# Substitutions in a nanobody against a Certrevirus DUF2187 protein

The target is a DUF2187 domain-containing protein from Certrevirus, possibly one domain of it: MQMNDFVGNPLTIGDEVVFTEYKRHGMTCGKIIGFSKTLHMAIIEYTSEGGSVRKTKKTSGYVVKVVK

The starting binder is a 126-residue nanobody: QVQLQESGGGLVQAGGSLRLSCAASGNTFDIAVMGWYRQAPGKERELVASIDGLGFAYYADSVKGRFTISRDNAKNTVYLQMNSLKPEDTAVYYCAAITEEFLENDDDVADYYQYWGQGTQVTVSS

The two are predicted to dock like this:
């Protein structure tokens, strides 16, 4: 399964990304840990503001790959 | 709760066109993604096309260039324009939707849509 970020860069497992969250202003940093073929979404692991590790699913429109 | 109602299916000759519609009703405010799935007899249900709230669309390789998904947020309706239809496009087509809240609150990597329509038959004859 091939999936791109918001600007057309291909996403791979292990990529650092920034994404938006529902009901939250600003962006959050996370890491691609997988993809859902059924949903056609990236699966992102991140640390919440409270310090817990969480997972979320995002479409291409809500994710940008961090390129250094 | 969200209810999904498909329409626009039917019998069409190969090379023809159909336009499917899926109207969402109920608590539709935070629908994040809507999609079309299809299932032919003896086959697994497969994602055909999906569209998010920003209008970013995905298409399966088998339908790229022939099918177009679009979304009318004012009507909470998604459309699938199917052109250049082939007999292998014959299937029951299902509309599906998932909410922002469901995506945010899902701690697992579960691979399913939250809401499904009842399906509409598309039959393409040679």
């Amino acid at each position: 399964m091939q999936m791109n970020d918001f600007v057309g860069n291909p996403l791979t497992i292990g990529d650092e990304v920034v994404f938006t969250e529902y009901k939250r202003h600003g962006m959050t940093c996370g890491k691609i840990i997988g993809f859902s073929k059924t949903l056609h979404m990236a699966i992102i692991e991140y640390t919440s503001e409270g310090g817990s590790v969480r997972k979320t699913k995002k479409t291409s429109g809500y994710v940008v790959k961090v390129v250094k | 709760q969200v209810q999904l109602q498909e329409s626009g299916g039917g019998l069409v000759q190969a090379g023809g066109s159909l336009r499917l519609s899926c109207a969402a009703s109920g608590n539709t405010f935070d629908i994040a993604v809507m999609g079309w799935y299809r299932q032919a007899p003896g086959k697994e249900r497969e994602l055909v096309a999906s569209i998010d709230g920003l209008g970013f669309a995905y298409y399966a390789d088998s339908v790229k260039g022939r099918f177009t998904i679009s979304r009318d947020n004012a009507k909470n309706t998604v459309y699938l324009q199917m052109n250049s239809l082939k007999p292998e496009d014959t299937a029951v087509y299902y509309c599906a939707a998932i909410t922002e809240e469901f995506l945010e609150n899902d701690d697992d990597v579960a691979d399913y849509y939250q809401y499904w329509g009842q399906g509409t038959q598309v039959t393409v004859s040679s």

The starting site includes the target's aromatic loop residues Phe6, Tyr22 and Tyr62 and the stretch from Ser36 to Met41. All three nanobody CDRs touch it, as does framework Tyr37. Numbering is sequential along each chain and follows no antibody scheme.

Every structure and every effect on binding described here is computed, not measured. Each variant is compared with the baseline, the best design up to that point, and its substitutions are retained only where stated.

## Ala110 to Gln, Asp111 to Leu

With glutamine in place of Ala110 and leucine in place of Asp111, both in CDR3, predicted binding is unchanged. Position 110 stays peripheral, while leucine gives up the aspartate's hydrogen bond to target Ser36 and its packing against Thr38. New bonds from binder Asn105 and Asp106 to target Lys57 and Lys55 may compensate.

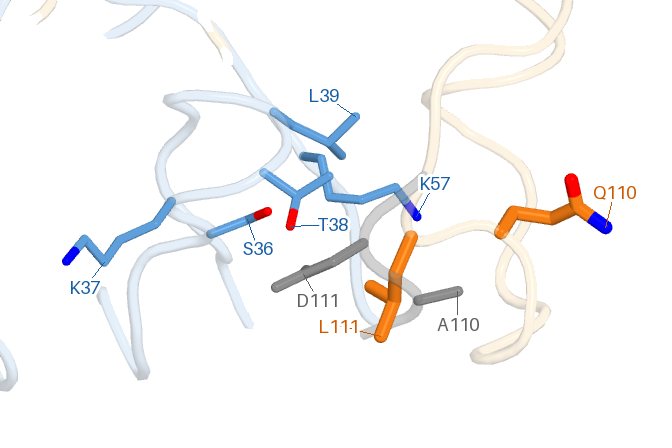
Gln110 and Leu111 near target Ser36, Thr38, Leu39 and Lys57, with old side chains gray, new ones orange and target residues blue. Throughout, dashed lines are the polar contacts of just the one model drawn; the discussion ignores those that don't recur across predictions.

## Glu101 to Leu

Leucine in place of CDR3 Glu101 scores level with the baseline. Either side chain only grazes target Tyr22, so the charge appears dispensable here.

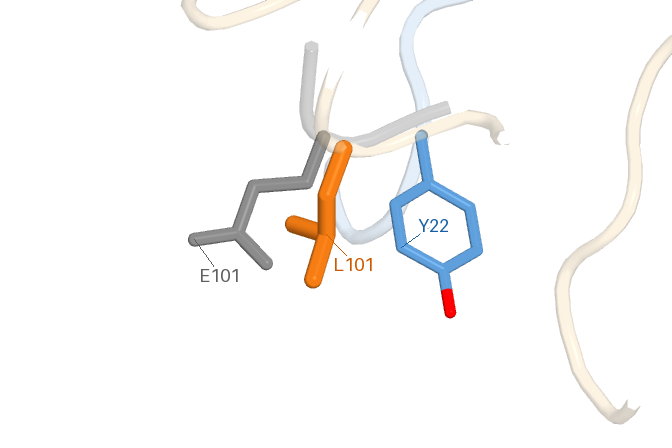
Leucine in place of Glu101, beside target Tyr22.

## Asp108 to Gln, Tyr113 to Phe

Glutamine in place of Asp108 and phenylalanine in place of Tyr113 leave expected affinity about the same. The backbone of Gln108 gains a hydrogen bond to target Lys57. Phe113 rests against target Leu39 as the tyrosine does, suggesting that this CDR3 contact needs no hydroxyl.

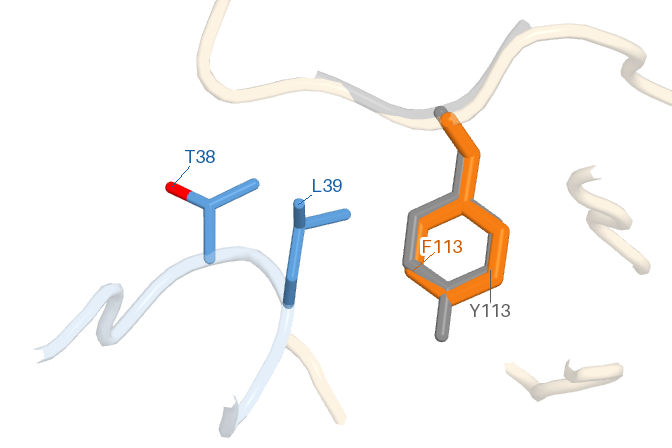
Phenylalanine in place of Tyr113, with target Thr38 and Leu39.

## Phe102 to Gly, Leu103 to Met

The variant with glycine in place of Phe102 and methionine in place of Leu103 outperforms the baseline in silico. Phe102 has no stable target contact to lose. Met103 keeps the leucine's contact with target Met41, adds Tyr62, and forms a main-chain hydrogen bond with the backbone of Lys57. Its flexible, unbranched side chain may help CDR3 settle against this strand, although neither substitution is tested alone. Both enter the baseline.

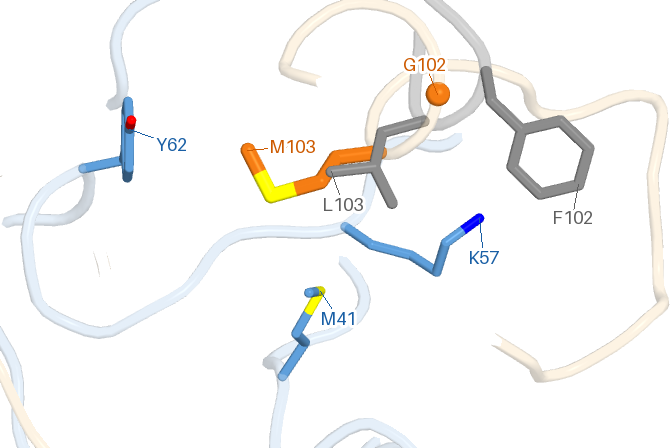
Gly102 and Met103 with target Met41, Lys57 and Tyr62.

## Tyr112 to Asp, Tyr113 to Asp

Aspartate in place of both Tyr112 and Tyr113 is predicted to weaken binding. Asp112 forms a salt bridge with target Lys57, but Asp113 loses the ring's contact with Leu39. The pose also shifts, separating binder Asp30 from target Tyr22 and binder Val33 from target Met41. The new charge pair apparently cannot make up for the lost nonpolar packing.

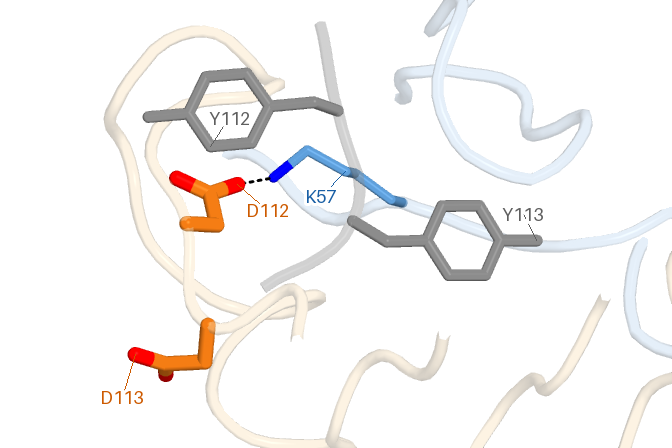
Asp112 and Asp113 near target Lys57, with the old binder laid onto the new pose.

## Asp30 to Ser

Serine in place of CDR1 Asp30 makes no appreciable difference in silico. It still lies against target Tyr22 but lacks the aspartate's hydrogen bond, which therefore seems to contribute little.

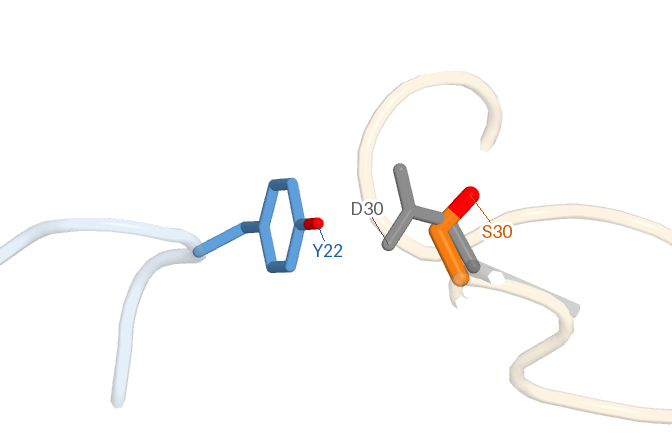
Serine in place of Asp30, next to target Tyr22.

## Val33 to Ile

Isoleucine in place of CDR1 Val33 scores below the baseline. The larger side chain keeps contact with target Met41 and reaches Thr59, but binder Asp52 loses its hydrogen bond to the backbone of target Gly61. The added methyl group may crowd the neighboring CDR2.

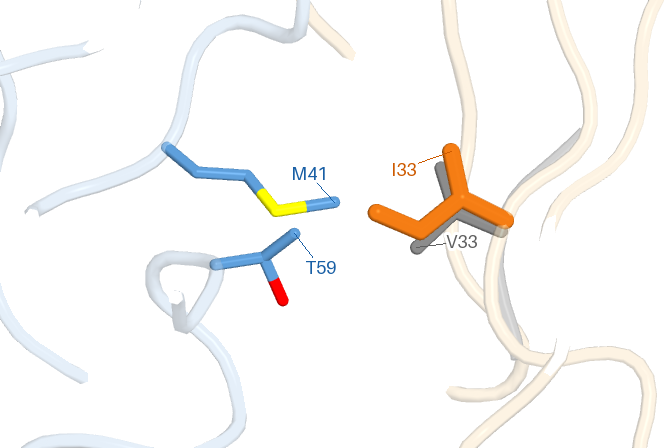
Isoleucine in place of Val33, with target Met41 and Thr59.

## Glu101 to Leu, Asp111 to Pro

Together, leucine in place of Glu101 and proline in place of Asp111 are expected to enhance affinity. Leu101 lies against target Tyr22, as the glutamate does. Pro111 exchanges the aspartate's hydrogen bonds to target Ser36 and Thr38 for a bond from its own backbone to Thr38, and binder Ile98 now meets target Met41.

Proline restricts the backbone and may hold CDR3 in a suitable shape. Leu101 alone is neutral on the starting design, which hints at the proline, but the changed background leaves the credit uncertain. Both are carried forward.

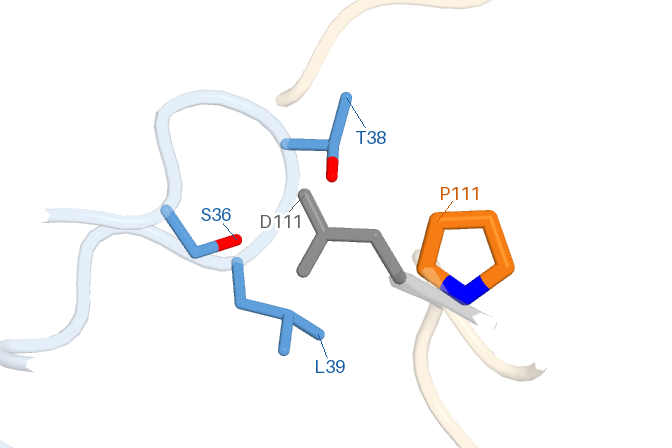
Proline in place of Asp111, with target Ser36, Thr38 and Leu39.

## Phe56 to Asp, Tyr112 to Thr

With aspartate in place of Phe56 and threonine in place of Tyr112, the variant scores far below the baseline. The CDR2 phenylalanine covers target Phe6, Ser60 and Gly61, whereas aspartate only brushes Gly61. A small, charged group is probably a poor match for this patch. Thr112 also loses the tyrosine's contact with target Thr38, so this variant alone cannot apportion the loss.

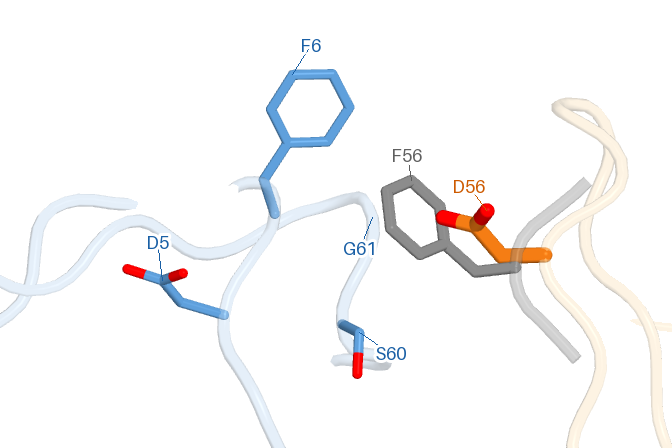
Aspartate in place of Phe56, with target Asp5, Phe6, Ser60 and Gly61.

## Leu54 to Phe

Phenylalanine in place of CDR2 Leu54 is predicted to strengthen binding. Leucine contacts target Phe6 and Gly61, while the ring lies against Gly61 and Tyr62, and binder Asp52 gains packing against target Thr59. Glycine leaves its backbone exposed, so a flat ring can plausibly sit close to it while meeting the adjacent tyrosine. Phe54 joins the baseline.

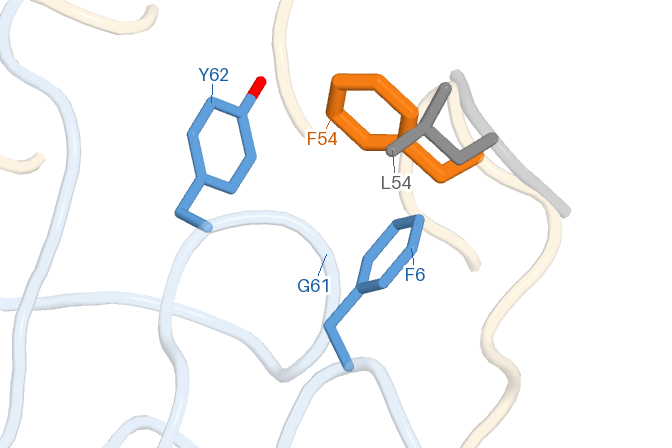
Phenylalanine in place of Leu54, with target Phe6, Gly61 and Tyr62.

## Tyr58 to Gln, Gly102 to Trp

Glutamine in place of Tyr58 and tryptophan in place of Gly102 perform on a par with the baseline in silico. Gln58 in CDR2 keeps the contact with target His40, adds Met1 and Met3, and hydrogen-bonds to the backbone of Gln2. Trp102 reaches target Leu39 and Lys57, showing that a large residue can fit here. The contacts do not explain why this broader interface brings no predicted gain.

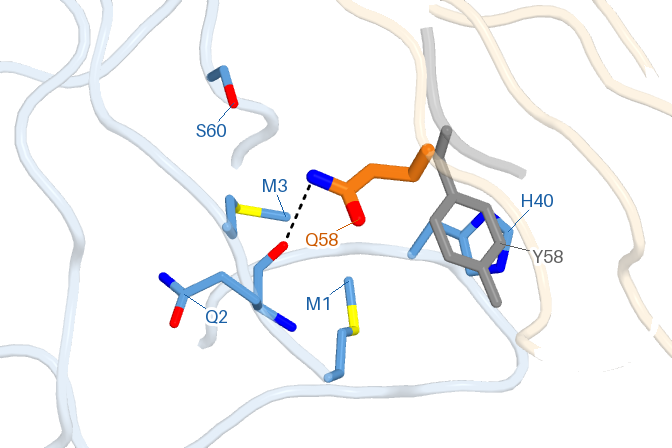
Glutamine in place of Tyr58, with target Met1, Gln2, Met3 and His40.

## Glu104 to Phe, Tyr112 to Met

Phenylalanine in place of Glu104 and methionine in place of Tyr112 are expected to reduce affinity sharply. The CDR3 glutamate forms a salt bridge with target Lys58 and a hydrogen bond to the backbone of Tyr22. Phenylalanine still touches target Glu21 and Tyr22 but can make neither bond, and Met112 loses contact with target Thr38. Binder Asp30 also leaves target Tyr22, and binder Met103 loses a bond to target Lys57. This suggests that the glutamate anchors its surroundings, though its effect is not isolated.

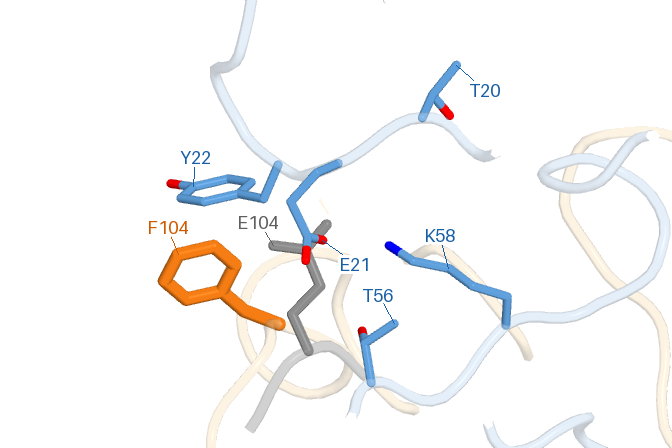
Phenylalanine in place of Glu104, with target Glu21, Tyr22 and Lys58.

## Phe56 to Met, Asn105 to Ser

The variant with methionine in place of Phe56 and serine in place of Asn105 underperforms in silico. Methionine retains target Phe6 but no longer covers Ser60 and Gly61. In CDR3, Ser105 lacks the backbone hydrogen bond that Asn105 makes to target Lys57. Either loss could account for the result.

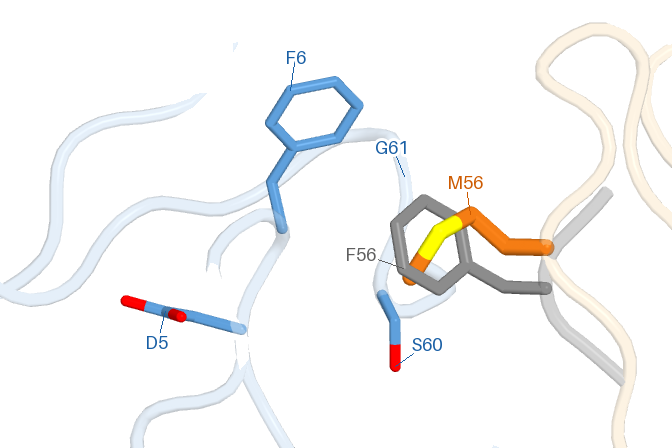
Methionine in place of Phe56, with target Phe6, Ser60 and Gly61.

## Tyr112 to Thr

On its own, threonine in place of Tyr112 leaves predicted binding essentially unchanged. Position 112 loses contact with target Thr38, as does the backbone of binder Pro111. This tolerance points to Asp56 as the main cause of the large drop in the earlier pair, although that baseline lacks Phe54.

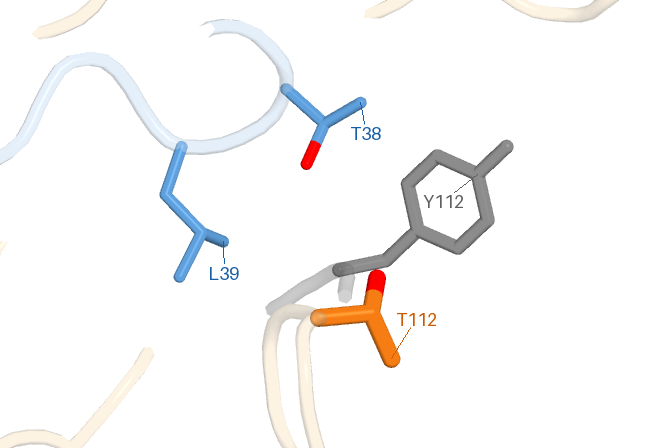
Threonine in place of Tyr112, with target Thr38 and Leu39.

## Val33 to Ala

Alanine in place of Val33 scores about the same as the baseline. Valine is now only marginally in contact with target Met41 and Thr59, so trimming it removes little. Position 33 appears to accept shrinking more readily than enlargement.

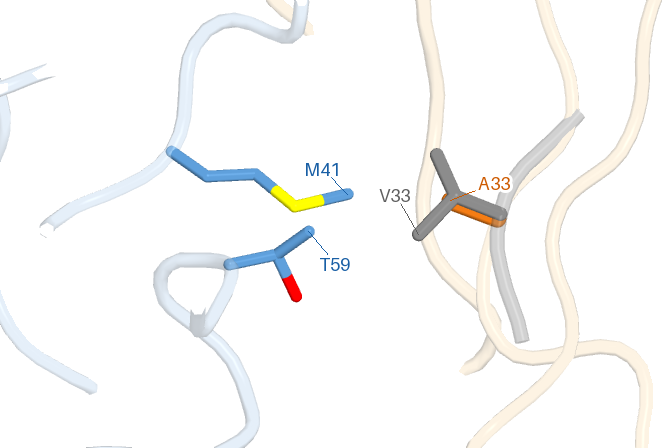
Alanine in place of Val33, with target Met41 and Thr59.

## Glu100 to Ile, Glu104 to Ser

Isoleucine in place of Glu100 and serine in place of Glu104 are predicted to weaken binding greatly. Ile100 keeps target Tyr22 but loses Tyr62. Ser104 hydrogen-bonds to target Glu21, yet lacks the glutamate's bonds to Lys58 and the Tyr22 backbone. Binder Asp30 and Met103 lose the same contacts as in the Phe104 variant. The repeated pattern implicates the missing Glu104, although Ile100 may contribute.

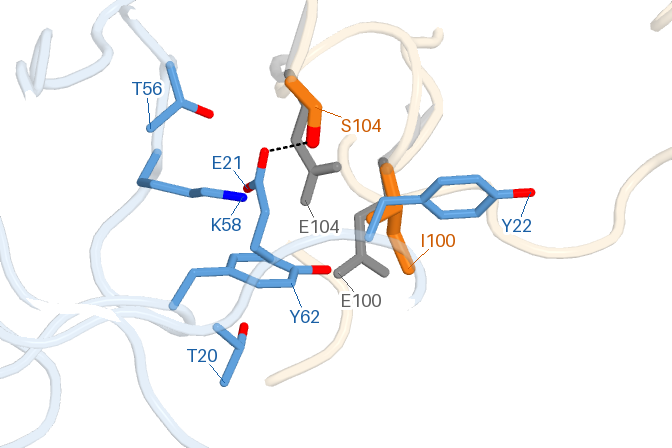
Ile100 and Ser104 with target Glu21, Tyr22, Lys58 and Tyr62.

## Asp106 to Glu

Expected affinity holds steady with glutamate in place of CDR3 Asp106. The longer side chain keeps the hydrogen bond to the backbone of target Lys55 and adds a salt bridge with Arg54. The cost of desolvating the charges and ordering flexible side chains may cancel that benefit.

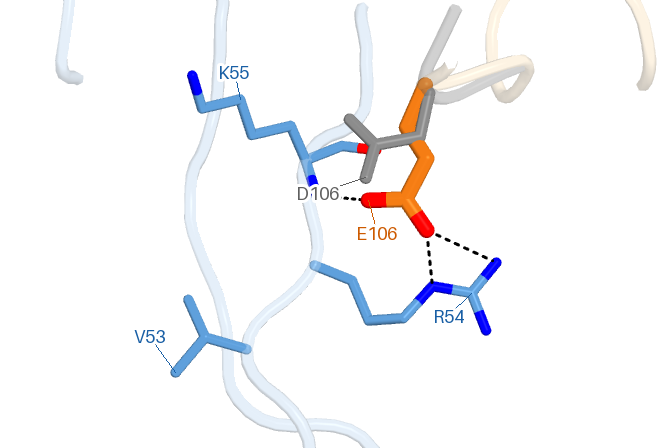
Glutamate in place of Asp106, with target Arg54 and Lys55.

## Asp52 to Glu, Tyr113 to Asp

With glutamate in place of Asp52 and aspartate in place of Tyr113, the variant underperforms severely in silico. Its pose is too uncertain for new contacts to be read. In the baseline, Asp52 hydrogen-bonds to target Thr59 and the backbone of Gly61, while Tyr113 covers target Leu39 and Met41. A longer acid may overshoot the first site, and a charge probably suits the second poorly, but the effects cannot be separated.

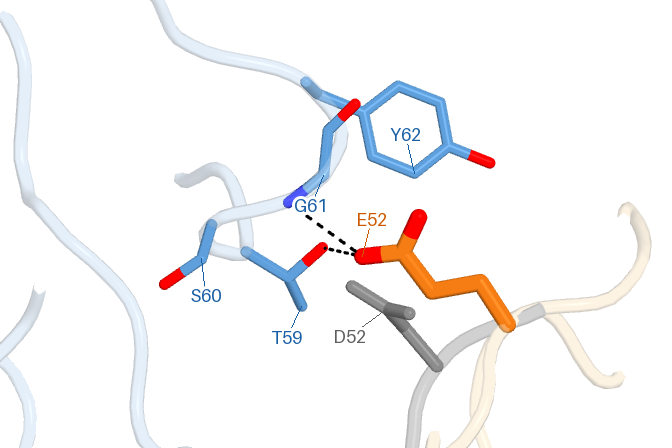
Glutamate in place of Asp52, with target Thr59, Ser60, Gly61 and Tyr62.

## Phe56 to Tyr, Gly102 to Phe

Tyrosine in place of Phe56 and phenylalanine in place of Gly102 score far below the baseline. Tyr56 keeps the packing against target Phe6, Ser60 and Gly61 and adds a hydrogen bond to the Phe6 backbone. Phe102, the starting residue restored, bonds through its backbone to target Lys57. These contacts do not explain the drop, and bulk at 102 is a doubtful cause because the Trp102 variant is tolerated.

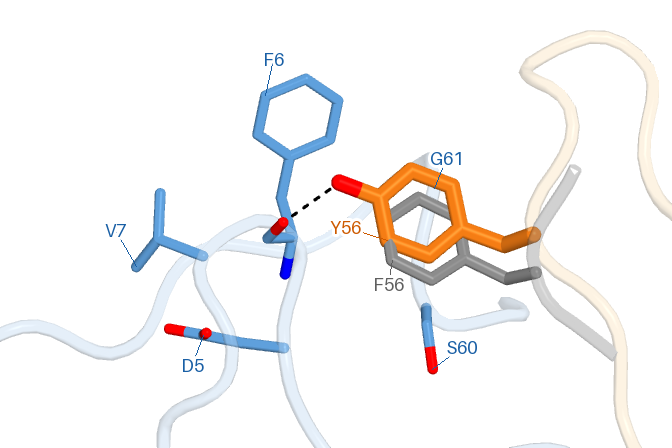
Tyrosine in place of Phe56, with target Phe6, Val7, Ser60 and Gly61.

## The resulting design and the target's preferences

The best design carries Phe54, Leu101, Gly102, Met103 and Pro111. It scores far above the starting nanobody, and its interface is predicted with confidence.

Its sequence is: QVQLQESGGGLVQAGGSLRLSCAASGNTFDIAVMGWYRQAPGKERELVASIDGFGFAYYADSVKGRFTISRDNAKNTVYLQMNSLKPEDTAVYYCAAITELGMENDDDVAPYYQYWGQGTQVTVSS

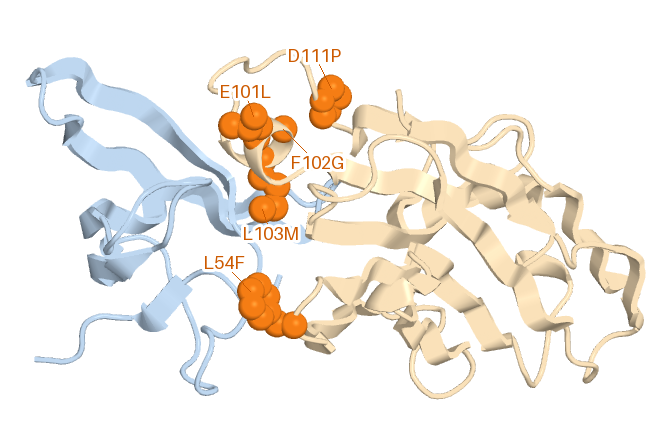
The final complex, with the target pale blue, the binder pale orange and side chains that differ from the start as orange spheres.

In CDR2, the predictions favor phenylalanine at 54 and 56, covering target Phe6 and Ser60 to Tyr62, with the short Asp52 bonded to target Thr59 and Gly61. In CDR3, they favor Met103 against target Met41 and Tyr62, backbone bonds from 103 and 105 to target Lys57, and Glu104 linking target Lys58 and Tyr22. They also favor Pro111 beside target Thr38 and an aromatic ring at 113 over target Leu39. Much of this evidence comes from paired substitutions, and only Phe54 is isolated as a gain.

Binder positions 30, 101, 106 and 112 tolerate at least one alternative. The predictions argue against enlarging Val33, placing aspartate at 56 or 113, and replacing Glu104, and even conservative changes at 52 and 56 warrant caution. Added salt bridges or peripheral contacts bring no predicted gain in the variants that form them with target Arg54, Lys57 or the N-terminus as their main new feature, so preserving the central packing and its polar anchors takes priority.